Researcher: The target is a DinB family protein from Actinomycetes, possibly one domain of it: MLARDDVAVRPAPAVWSPLEYACHVRDVFVVFADRATLMLTEDGPRFADWDQDAAAIAGRYWEQDPHRVAEELAEQGSHLSAVFAAVPPQSWARTGLRSNGSSFTVDSLGRYLLHDVVHHVADVSG

The starting binder is a nanobody, numbered sequentially along its chain: QVQLVESGGGLVQVGGSLRLSCVVSGSEGTNWWIGWYRQAPGKRREMVADINVTATPYYAGSVKGRFTISRDNAKKTSYLQMNNVKPEDTGVYYCRLNKVNSYWGQGTQVTVSS

Predicted complex (target, then binder):
């Protein structure tokens, strides 16, 4: 994965490289941990949209060090896992609001995360 | 670094009015999603109102029709106008800059007396 010589090379102009995907997954872990934490400590938090394409450009994902990204990915993944592992049973139903006002729960956030992680592992495996 | 400072809290009689201010410094731009939250003693902090990047307000049901959120982009300030206040409006009011990460002020106390 990140140890390959071509990790920063996009397979097509509209398709992220393995390095860019890894940076994206790391930042997904950060965003989801922040959202889960606020939903557990606050009543009715609302969340701004996150533009993943803009974040990749602003973060210059294609220029990041693959070894540092691998370390950050593992660290942020472990942190996010610990956040969800510590959720009390009664708190899974706690809600947050999307920018459009629609609600989601800690449970649905966790389910989306699991689905997203499975897809990214499949994408970067090879 | 980003700093948020709330002001305008104090003692207000039931049925009265109070205007809170939140000044944002250390952040670039003017399209800020600002929220107001409050914490009553012994309770979890709750969203009261917010105003998104396109200046569209949203209110918790408990304050809808009584509170008005606004912002002045030139002054980098959000306002929370509290009208017809009730005893349950007592608490510490915090502003939140709602970006990918959240930034919080230190809070301003509002006490509603009968």
């Amino acid at each position: 994965m990140l140890a390959r010589d071509d990790v920063a090379v996009r397979p097509a102009p509209a398709v992220w490289s393995p390095l860019e995907y890894a940076c994206h997954v790391r930042d997904v872990f950060v965003v989801f941990a922040d959202r889960a934490t606020l939903m557990l400590t606050e009543d009715g938090p609302r969340f701004a949209d996150w533009d993943q394409d803009a974040a990749a450009i602003a973060g210059r994902y294609w220029e990041q060090d693959p070894h540092r990204v691998a370390e950050e990915l593992a660290e942020q993944g472990s942190h996010l896992s610990a956040v969800f592992a510590a959720v009390p049973p009664q708190s899974w139903a706690r809600t947050g609001l999307r920018s459009n006002g629609s609600s989601f729960t800690v449970d649905s956030l966790g389910r989306y995360l699991l689905h997203d992680v499975v897809h990214h592992v499949a994408d970067v495996s090879g | 670094q980003v700093q948020l400072v709330e002001s305008g809290g104090g003692l207000v009689q039931v049925g009265g009015s109070l205007r809170l201010s939140c000044v944002v410094s250390g952040s670039e731009g003017t399209n800020w999603w600002i929220g107001w939250y409050r914490q009553a003693p012994g309770k979890r902090r709750e969203m009261v109102a917010d105003i998104n990047v396109t200046a569209t307000p949203y209110y918790a049901g408990s304050v809808k029709g009584r509170f008005t959120i606004s912002r002045d982009n030139a002054k980098k300030t959000s306002y929370l106008q509290m009208n017809n206040v009730k005893p349950e409006d007592t608490g510490v009011y915090y502003c939140r800059l709602n970006k990918v990460n959240s930034y919080w002020g230190q809070g301003t106390q509002v006490t509603v007396s009968s």

Modeller: All structures and outcomes here are computed rather than measured, with each change judged by how a structure prediction model rates the interface.

Researcher: What does W33V/Y58S/N98F do to the starting binder?

Modeller: W33, in CDR1, lies against target R46, A48 and S99. Y58, in CDR2, touches target R46 and L97, and N98, in CDR3, hydrogen-bonds to the R46 backbone. The mutant is predicted to bind far more weakly, with no reliable placement on the target. Two aromatic rings and a polar group go at once, so no single substitution can be blamed. The starting design remains our reference.

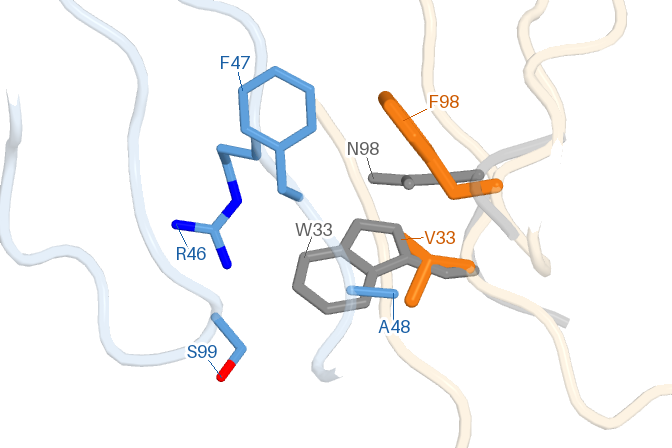
W33V and N98F are overlaid near target R46, F47, A48 and S99, with old side chains gray, new ones orange and target residues blue. Dashes in these pictures mark polar contacts in a single prediction; the discussion ignores those that don't recur across predictions.

Researcher: And D50G/Y58F/V100I?

Modeller: D50, in CDR2, forms a salt bridge with target R46, which Y58 also touches, while V100 in CDR3 rests on target W50. Predicted affinity decreases sharply, and the model cannot settle on a complex. Glycine cannot make the salt bridge, which is a plausible cause, though not an isolated one.

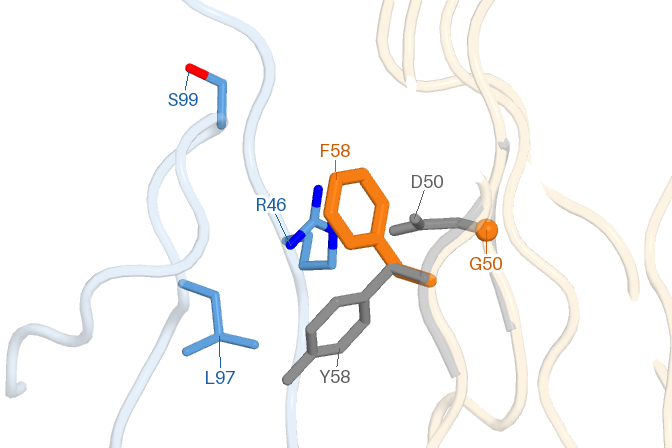
Y58F and D50G are overlaid near target R46, L97 and S99.

Researcher: What about D50W/N101R/S102V?

Modeller: Besides D50 with its salt bridge, this replaces two CDR3 residues that only graze a target helix, N101 at D34 and S102 at L38. The mutant is much less likely to bind, by the model, and its position is uncertain. The acid at binder position 50 is gone again, but the CDR3 changes could also matter.

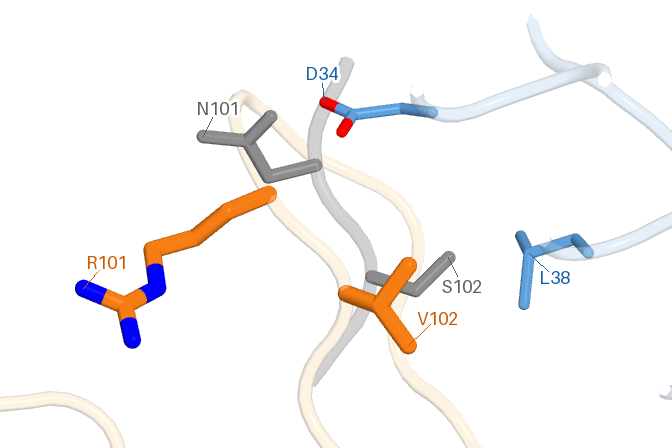
N101R and S102V are overlaid beside target D34 and L38.

Researcher: What happens with D50H alone?

Modeller: This changes only the aspartate paired with target R46. The result is far inferior by the score, with no dependable binding mode. Histidine is polar but offers the arginine no negative charge, so the charge pairing probably matters, and its loss could account for both earlier D50 mutants.

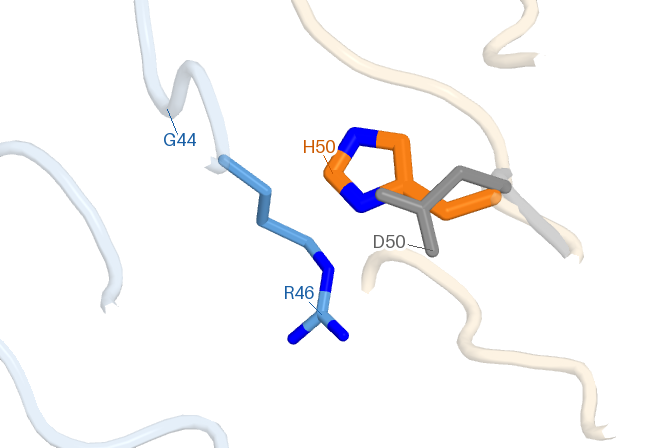
D50H is overlaid near target G44 and R46.

Researcher: And W33A alone?

Modeller: The tryptophan covers target R46, A48 and S99. Without it, predicted affinity is about the same, and the reference stands. Alanine only brushes A48, so the large ring apparently contributes little overall despite the surface it touches.

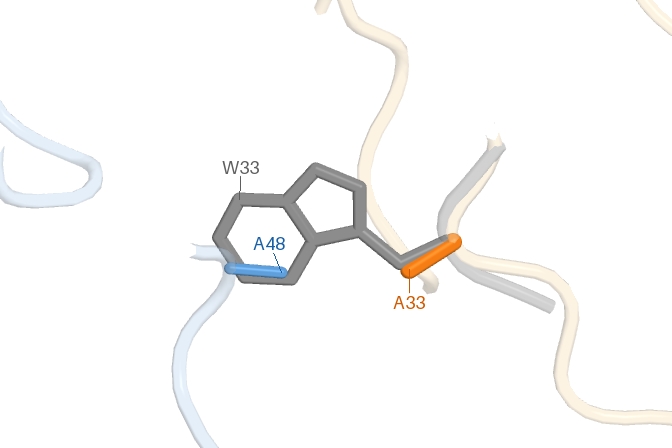
W33A is shown beside target A48.

Researcher: How does N98W fare?

Modeller: The asparagine hydrogen-bonds to the backbone of target R46, in a loop. The mutant is predicted to bind much more weakly, and no trustworthy complex emerges. A bulky indole may be unable to fit against this loop while preserving a polar contact with its backbone.

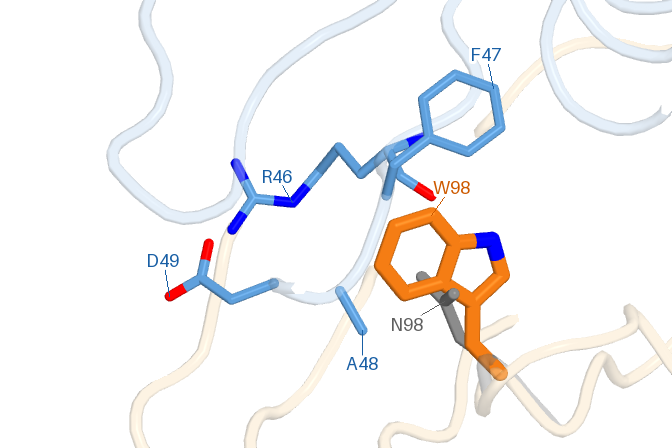
N98W is overlaid near target R46, F47, A48 and D49.

Researcher: What about V100I by itself?

Modeller: The valine sits against target W50. Predicted affinity increases, and this mutant becomes the reference. Isoleucine contacts D27 and V31 on the target helix instead, so its extra carbon probably helps it reach a partly nonpolar patch. That also makes it an unlikely culprit in the earlier triple mutant.

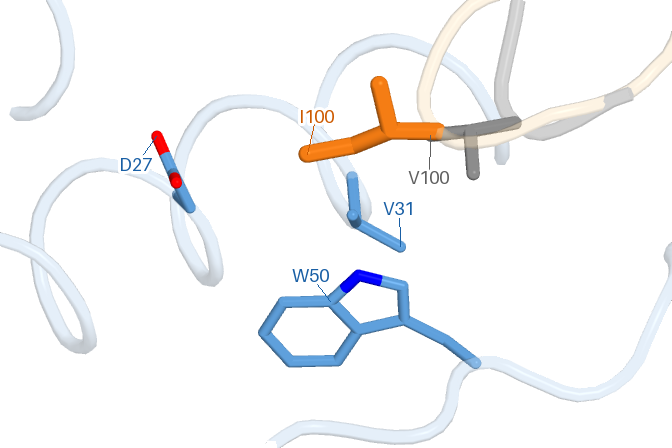
V100I is shown with target D27, V31 and W50.

Researcher: On that background, what does D50F/Y58L/N98S do?

Modeller: All three original residues meet target R46: D50 by its salt bridge, Y58 by packing and N98 by a hydrogen bond to the backbone. Y58 also touches target L97, and N98 target A48. The mutant scores as far inferior and cannot be placed with confidence. Losing D50 may be enough, leaving the other substitutions hard to judge.

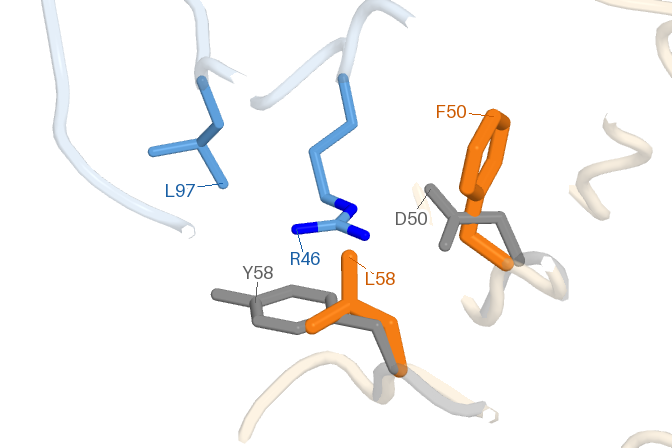
Y58L and D50F are overlaid near target R46 and L97.

Researcher: And N98E?

Modeller: N98 bonds to the backbone of target R46 and lies against A48. This mutant is predicted to bind more tightly and takes over as the reference, keeping I100. Glutamate forms a salt bridge with target R35, packs against F47 and A48, and hydrogen-bonds to the A48 backbone. Binder I100 and N101 also gain contact with target V30. The longer, charged side chain seems to suit a site where it can engage both helix and loop.

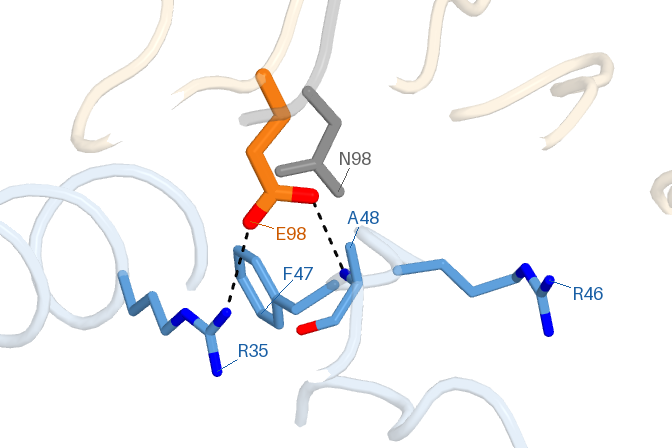
N98E is shown with target R35, R46, F47 and A48.

Researcher: What does S102T do?

Modeller: In the current reference, S102 hydrogen-bonds to target D34 through both side chain and backbone, and touches L38. Predicted affinity falls steeply, and the model finds no convincing arrangement. Threonine keeps the hydroxyl, so I suspect its added methyl crowds the helix or disturbs the bonding geometry.

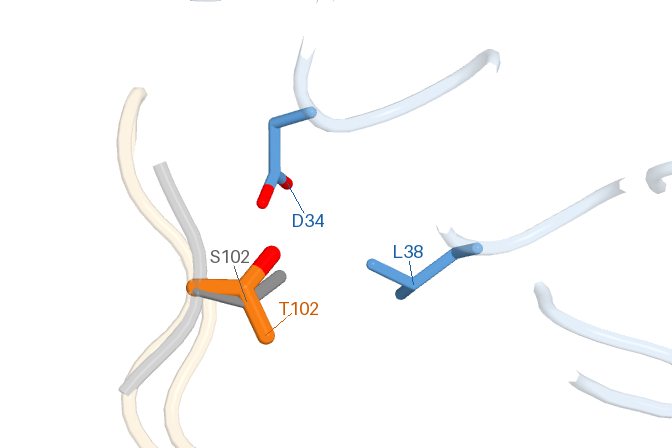
S102T is overlaid beside target D34 and L38.

Researcher: What about Y58D?

Modeller: The tyrosine ring lies against target R46. The mutant is less likely to bind, by the model. D58 makes a salt bridge with R46, but binder D50 loses its own. Binder Y37 gains a hydrogen bond to the R46 backbone while leaving target E42, and N101 leaves target V30. The new acid seems merely to replace an existing charge pair, at the cost of the ring's packing.

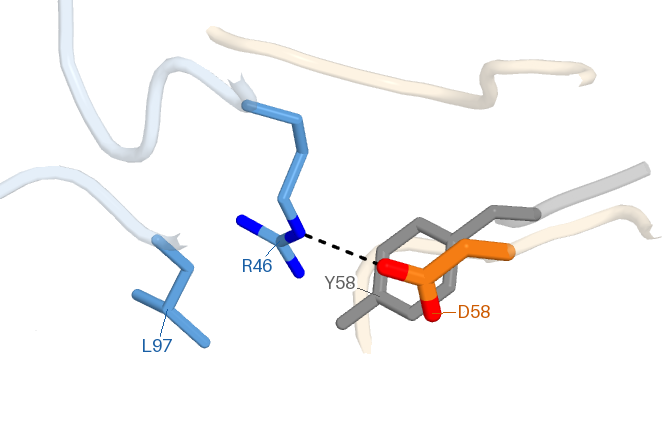
Y58D is shown with target R46 and L97.

Researcher: And R96M?

Modeller: R96, in CDR3, packs against target L38 and F47 and hydrogen-bonds to the R46 backbone. By the score, methionine is greatly inferior, and the binding mode becomes uncertain. It could supply nonpolar packing but cannot donate that hydrogen bond, which suggests the arginine's polar end matters.

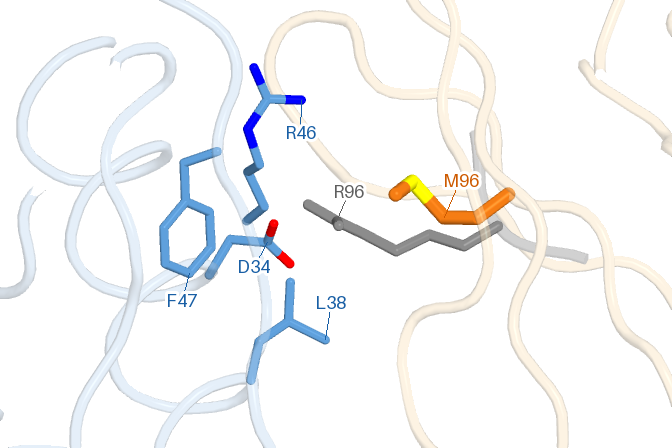
R96M is shown with target D34, L38, R46 and F47.

Researcher: How does W33Q/Y58F/I100M fare?

Modeller: Here W33 touches target R46, F47, A48 and S99, Y58 touches R46, and I100 touches D27 and V30. The mutant is more likely to bind, by the model, so all three substitutions enter the reference alongside E98. Q33 contacts only A48, F58 reaches L97 as well as R46, and M100 spans D27, V30 and V31. Binder framework residue R44 also gains a salt bridge with target D43. Broader nonpolar packing at 58 and 100 may help, but the credit cannot be divided.

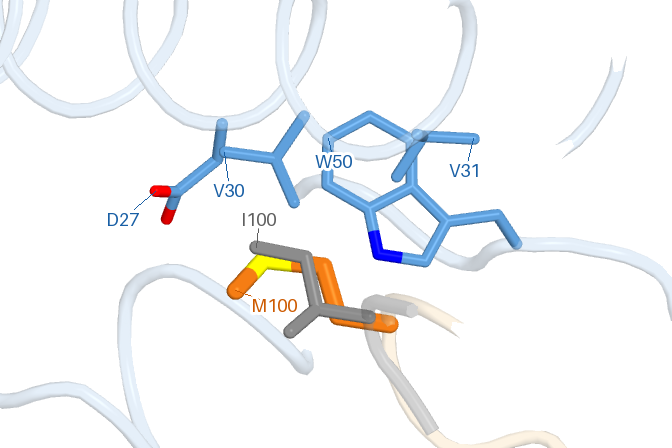
I100M is shown with target D27, V30, V31 and W50.

Researcher: What happens with S102K?

Modeller: The serine still hydrogen-bonds to target D34 and touches L38. The mutant is predicted to bind far more weakly, without a well-defined complex. Lysine could in principle pair with the aspartate, but it is probably too long for such a close approach to the helix.

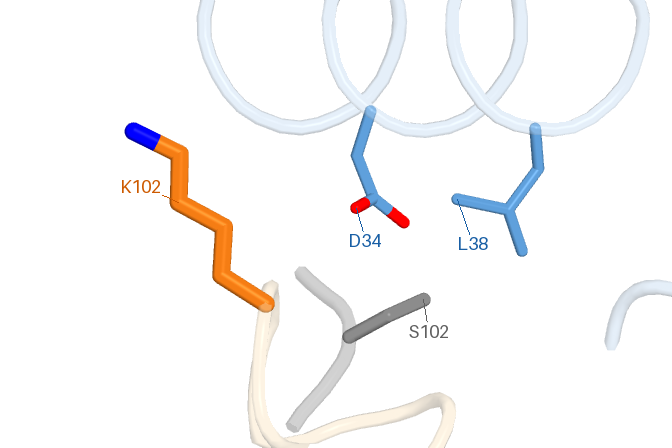
S102K is overlaid beside target D34 and L38.

Researcher: And S102Y?

Modeller: It replaces the same serine at target D34 and L38, and predicted affinity decreases greatly. Tyrosine touches both residues, but the hydrogen bonds to D34 disappear. Binder R96 loses target L38 and F47, and binder R44 loses its bond to the target L40 backbone. New contacts from binder Y37 and M47 to target R46 evidently don't compensate. Together with threonine and lysine, this suggests little room beyond a serine.

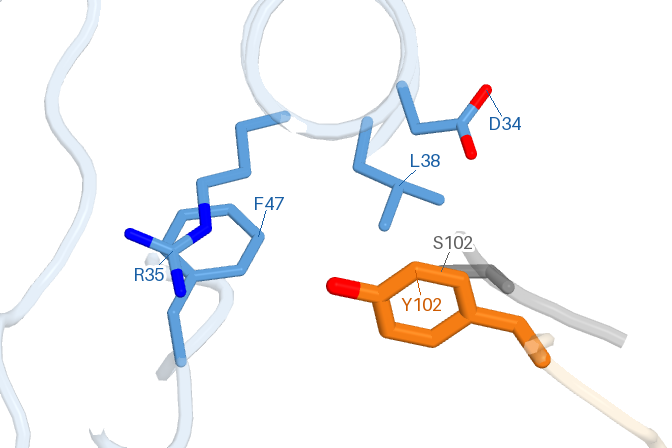
S102Y is shown with target D34, R35, L38 and F47.

Researcher: What about E98R/M100I/N101D?

Modeller: E98 pairs with target R35 and holds F47 and A48. M100 covers target D27, V30 and V31, and N101 touches V30 and D34. The combination is much less likely to bind, by the model, which cannot place it reliably. Arginine near R35 and aspartate near D34 could each bring like charges together. Isoleucine was acceptable at 100 before, so the charge changes are the likelier causes.

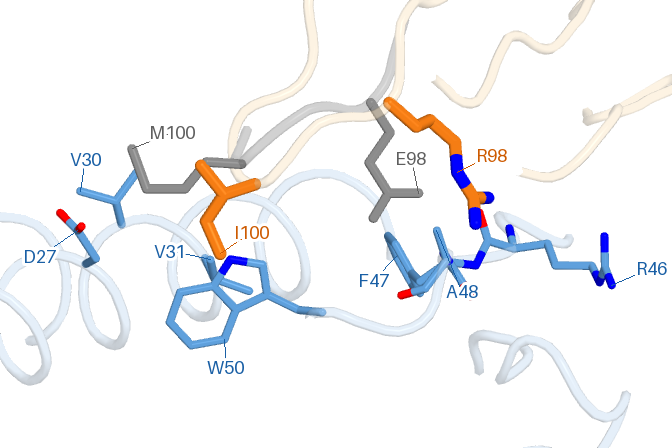
M100I and E98R are overlaid near target D27, V30, V31, R46, F47 and A48.

Researcher: And E98I?

Modeller: The glutamate links target R35 to the backbone of A48. Its replacement is far inferior by the score. Isoleucine only skims target R46 and A48 and can make neither polar interaction, which probably explains the drop. Binder M47 gains contact with R46, but Y37 loses target E42, and binder R44 loses T41 and E42.

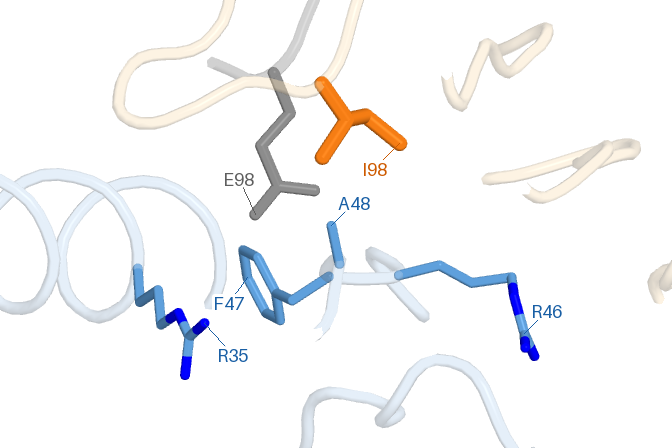
E98I is shown with target R35, R46, F47 and A48.

Researcher: What does N101R do alone?

Modeller: The asparagine rests against target V30 and D34. The mutant is predicted to bind about equally well, so the reference keeps N101. Arginine touches the same residues without forming a salt bridge to D34, suggesting that this position has room but gains little from positive charge.

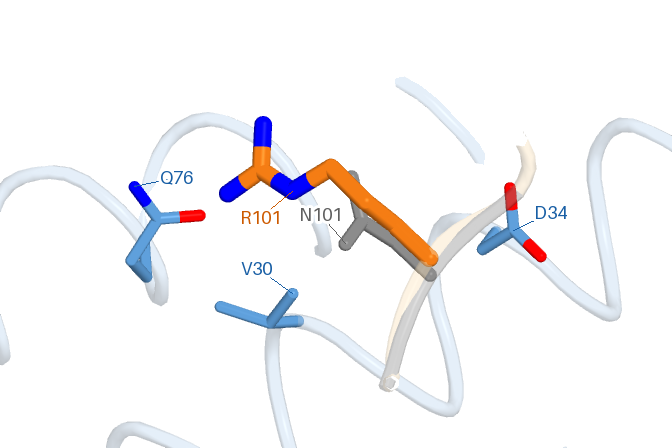
N101R is shown with target V30, D34 and Q76.

Researcher: And E98K?

Modeller: E98 has its salt bridge to target R35 and its contacts with F47 and A48. With lysine, predicted affinity decreases sharply. The binder shifts, and K98 finds no stable partner. D50 loses its salt bridge with target R46, F58 loses L97, and R96 loses F47. Repulsion from target R35 may be what unsettles the interface.

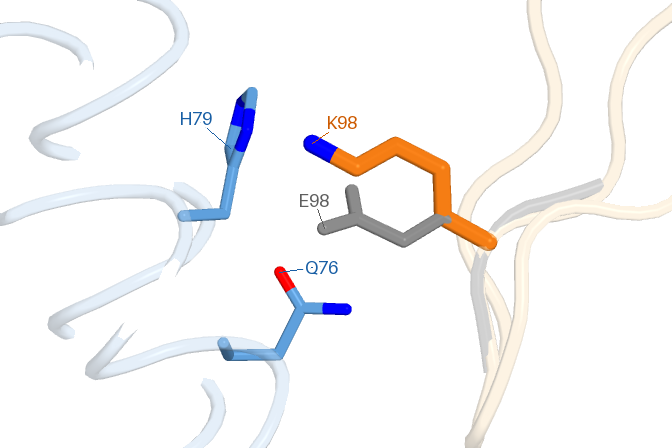
E98K is shown with target Q76 and H79, with the old binder overlaid on the new pose.

Researcher: Which design is best overall?

Modeller: The reference carrying W33Q/Y58F/N98E/V100M relative to the start. It is predicted to bind far more tightly than the starting nanobody, with a confidently modelled interface. Its sequence is: QVQLVESGGGLVQVGGSLRLSCVVSGSEGTNWQIGWYRQAPGKRREMVADINVTATPFYAGSVKGRFTISRDNAKKTSYLQMNNVKPEDTGVYYCRLEKMNSYWGQGTQVTVSS

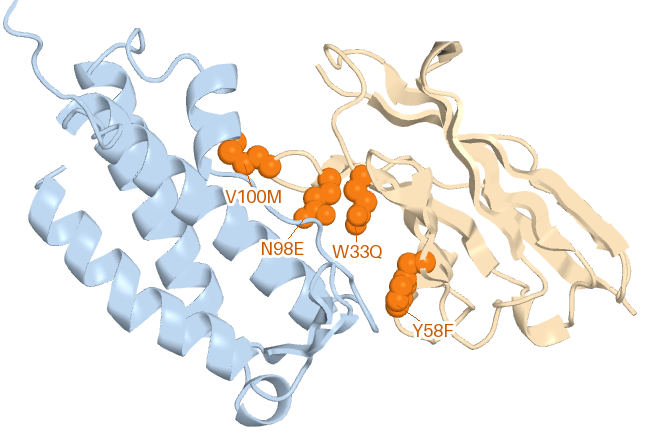
The final complex is shown with the target pale blue, the binder pale orange and the side chains that differ from the start as orange spheres.

Researcher: What does this target want from a binder?

Modeller: The predictions favor well-placed polar partners for its helix and neighboring loop. On the binder, that means aspartate at 50 for target R46, glutamate at 98 for R35 and the A48 backbone, arginine at 96 for the R46 backbone, and a small serine at 102 for D34.

Around these, they favor a nonpolar residue larger than valine at 100, against target D27, V30 and V31, and an aromatic ring at 58, against R46 and L97. Binder positions 33 and 101 appear more forgiving. Framework residues Y37, R44, R45, M47 and W104 contact the target between L38 and P45, with binder R44 also touching R94, but none is substituted here, so their importance is untested.

The predictions argue against removing the acid at 50 or the arginine at 96, adding a competing acid at 58, enlarging the serine at 102, and putting a hydrophobic or positively charged side chain at 98.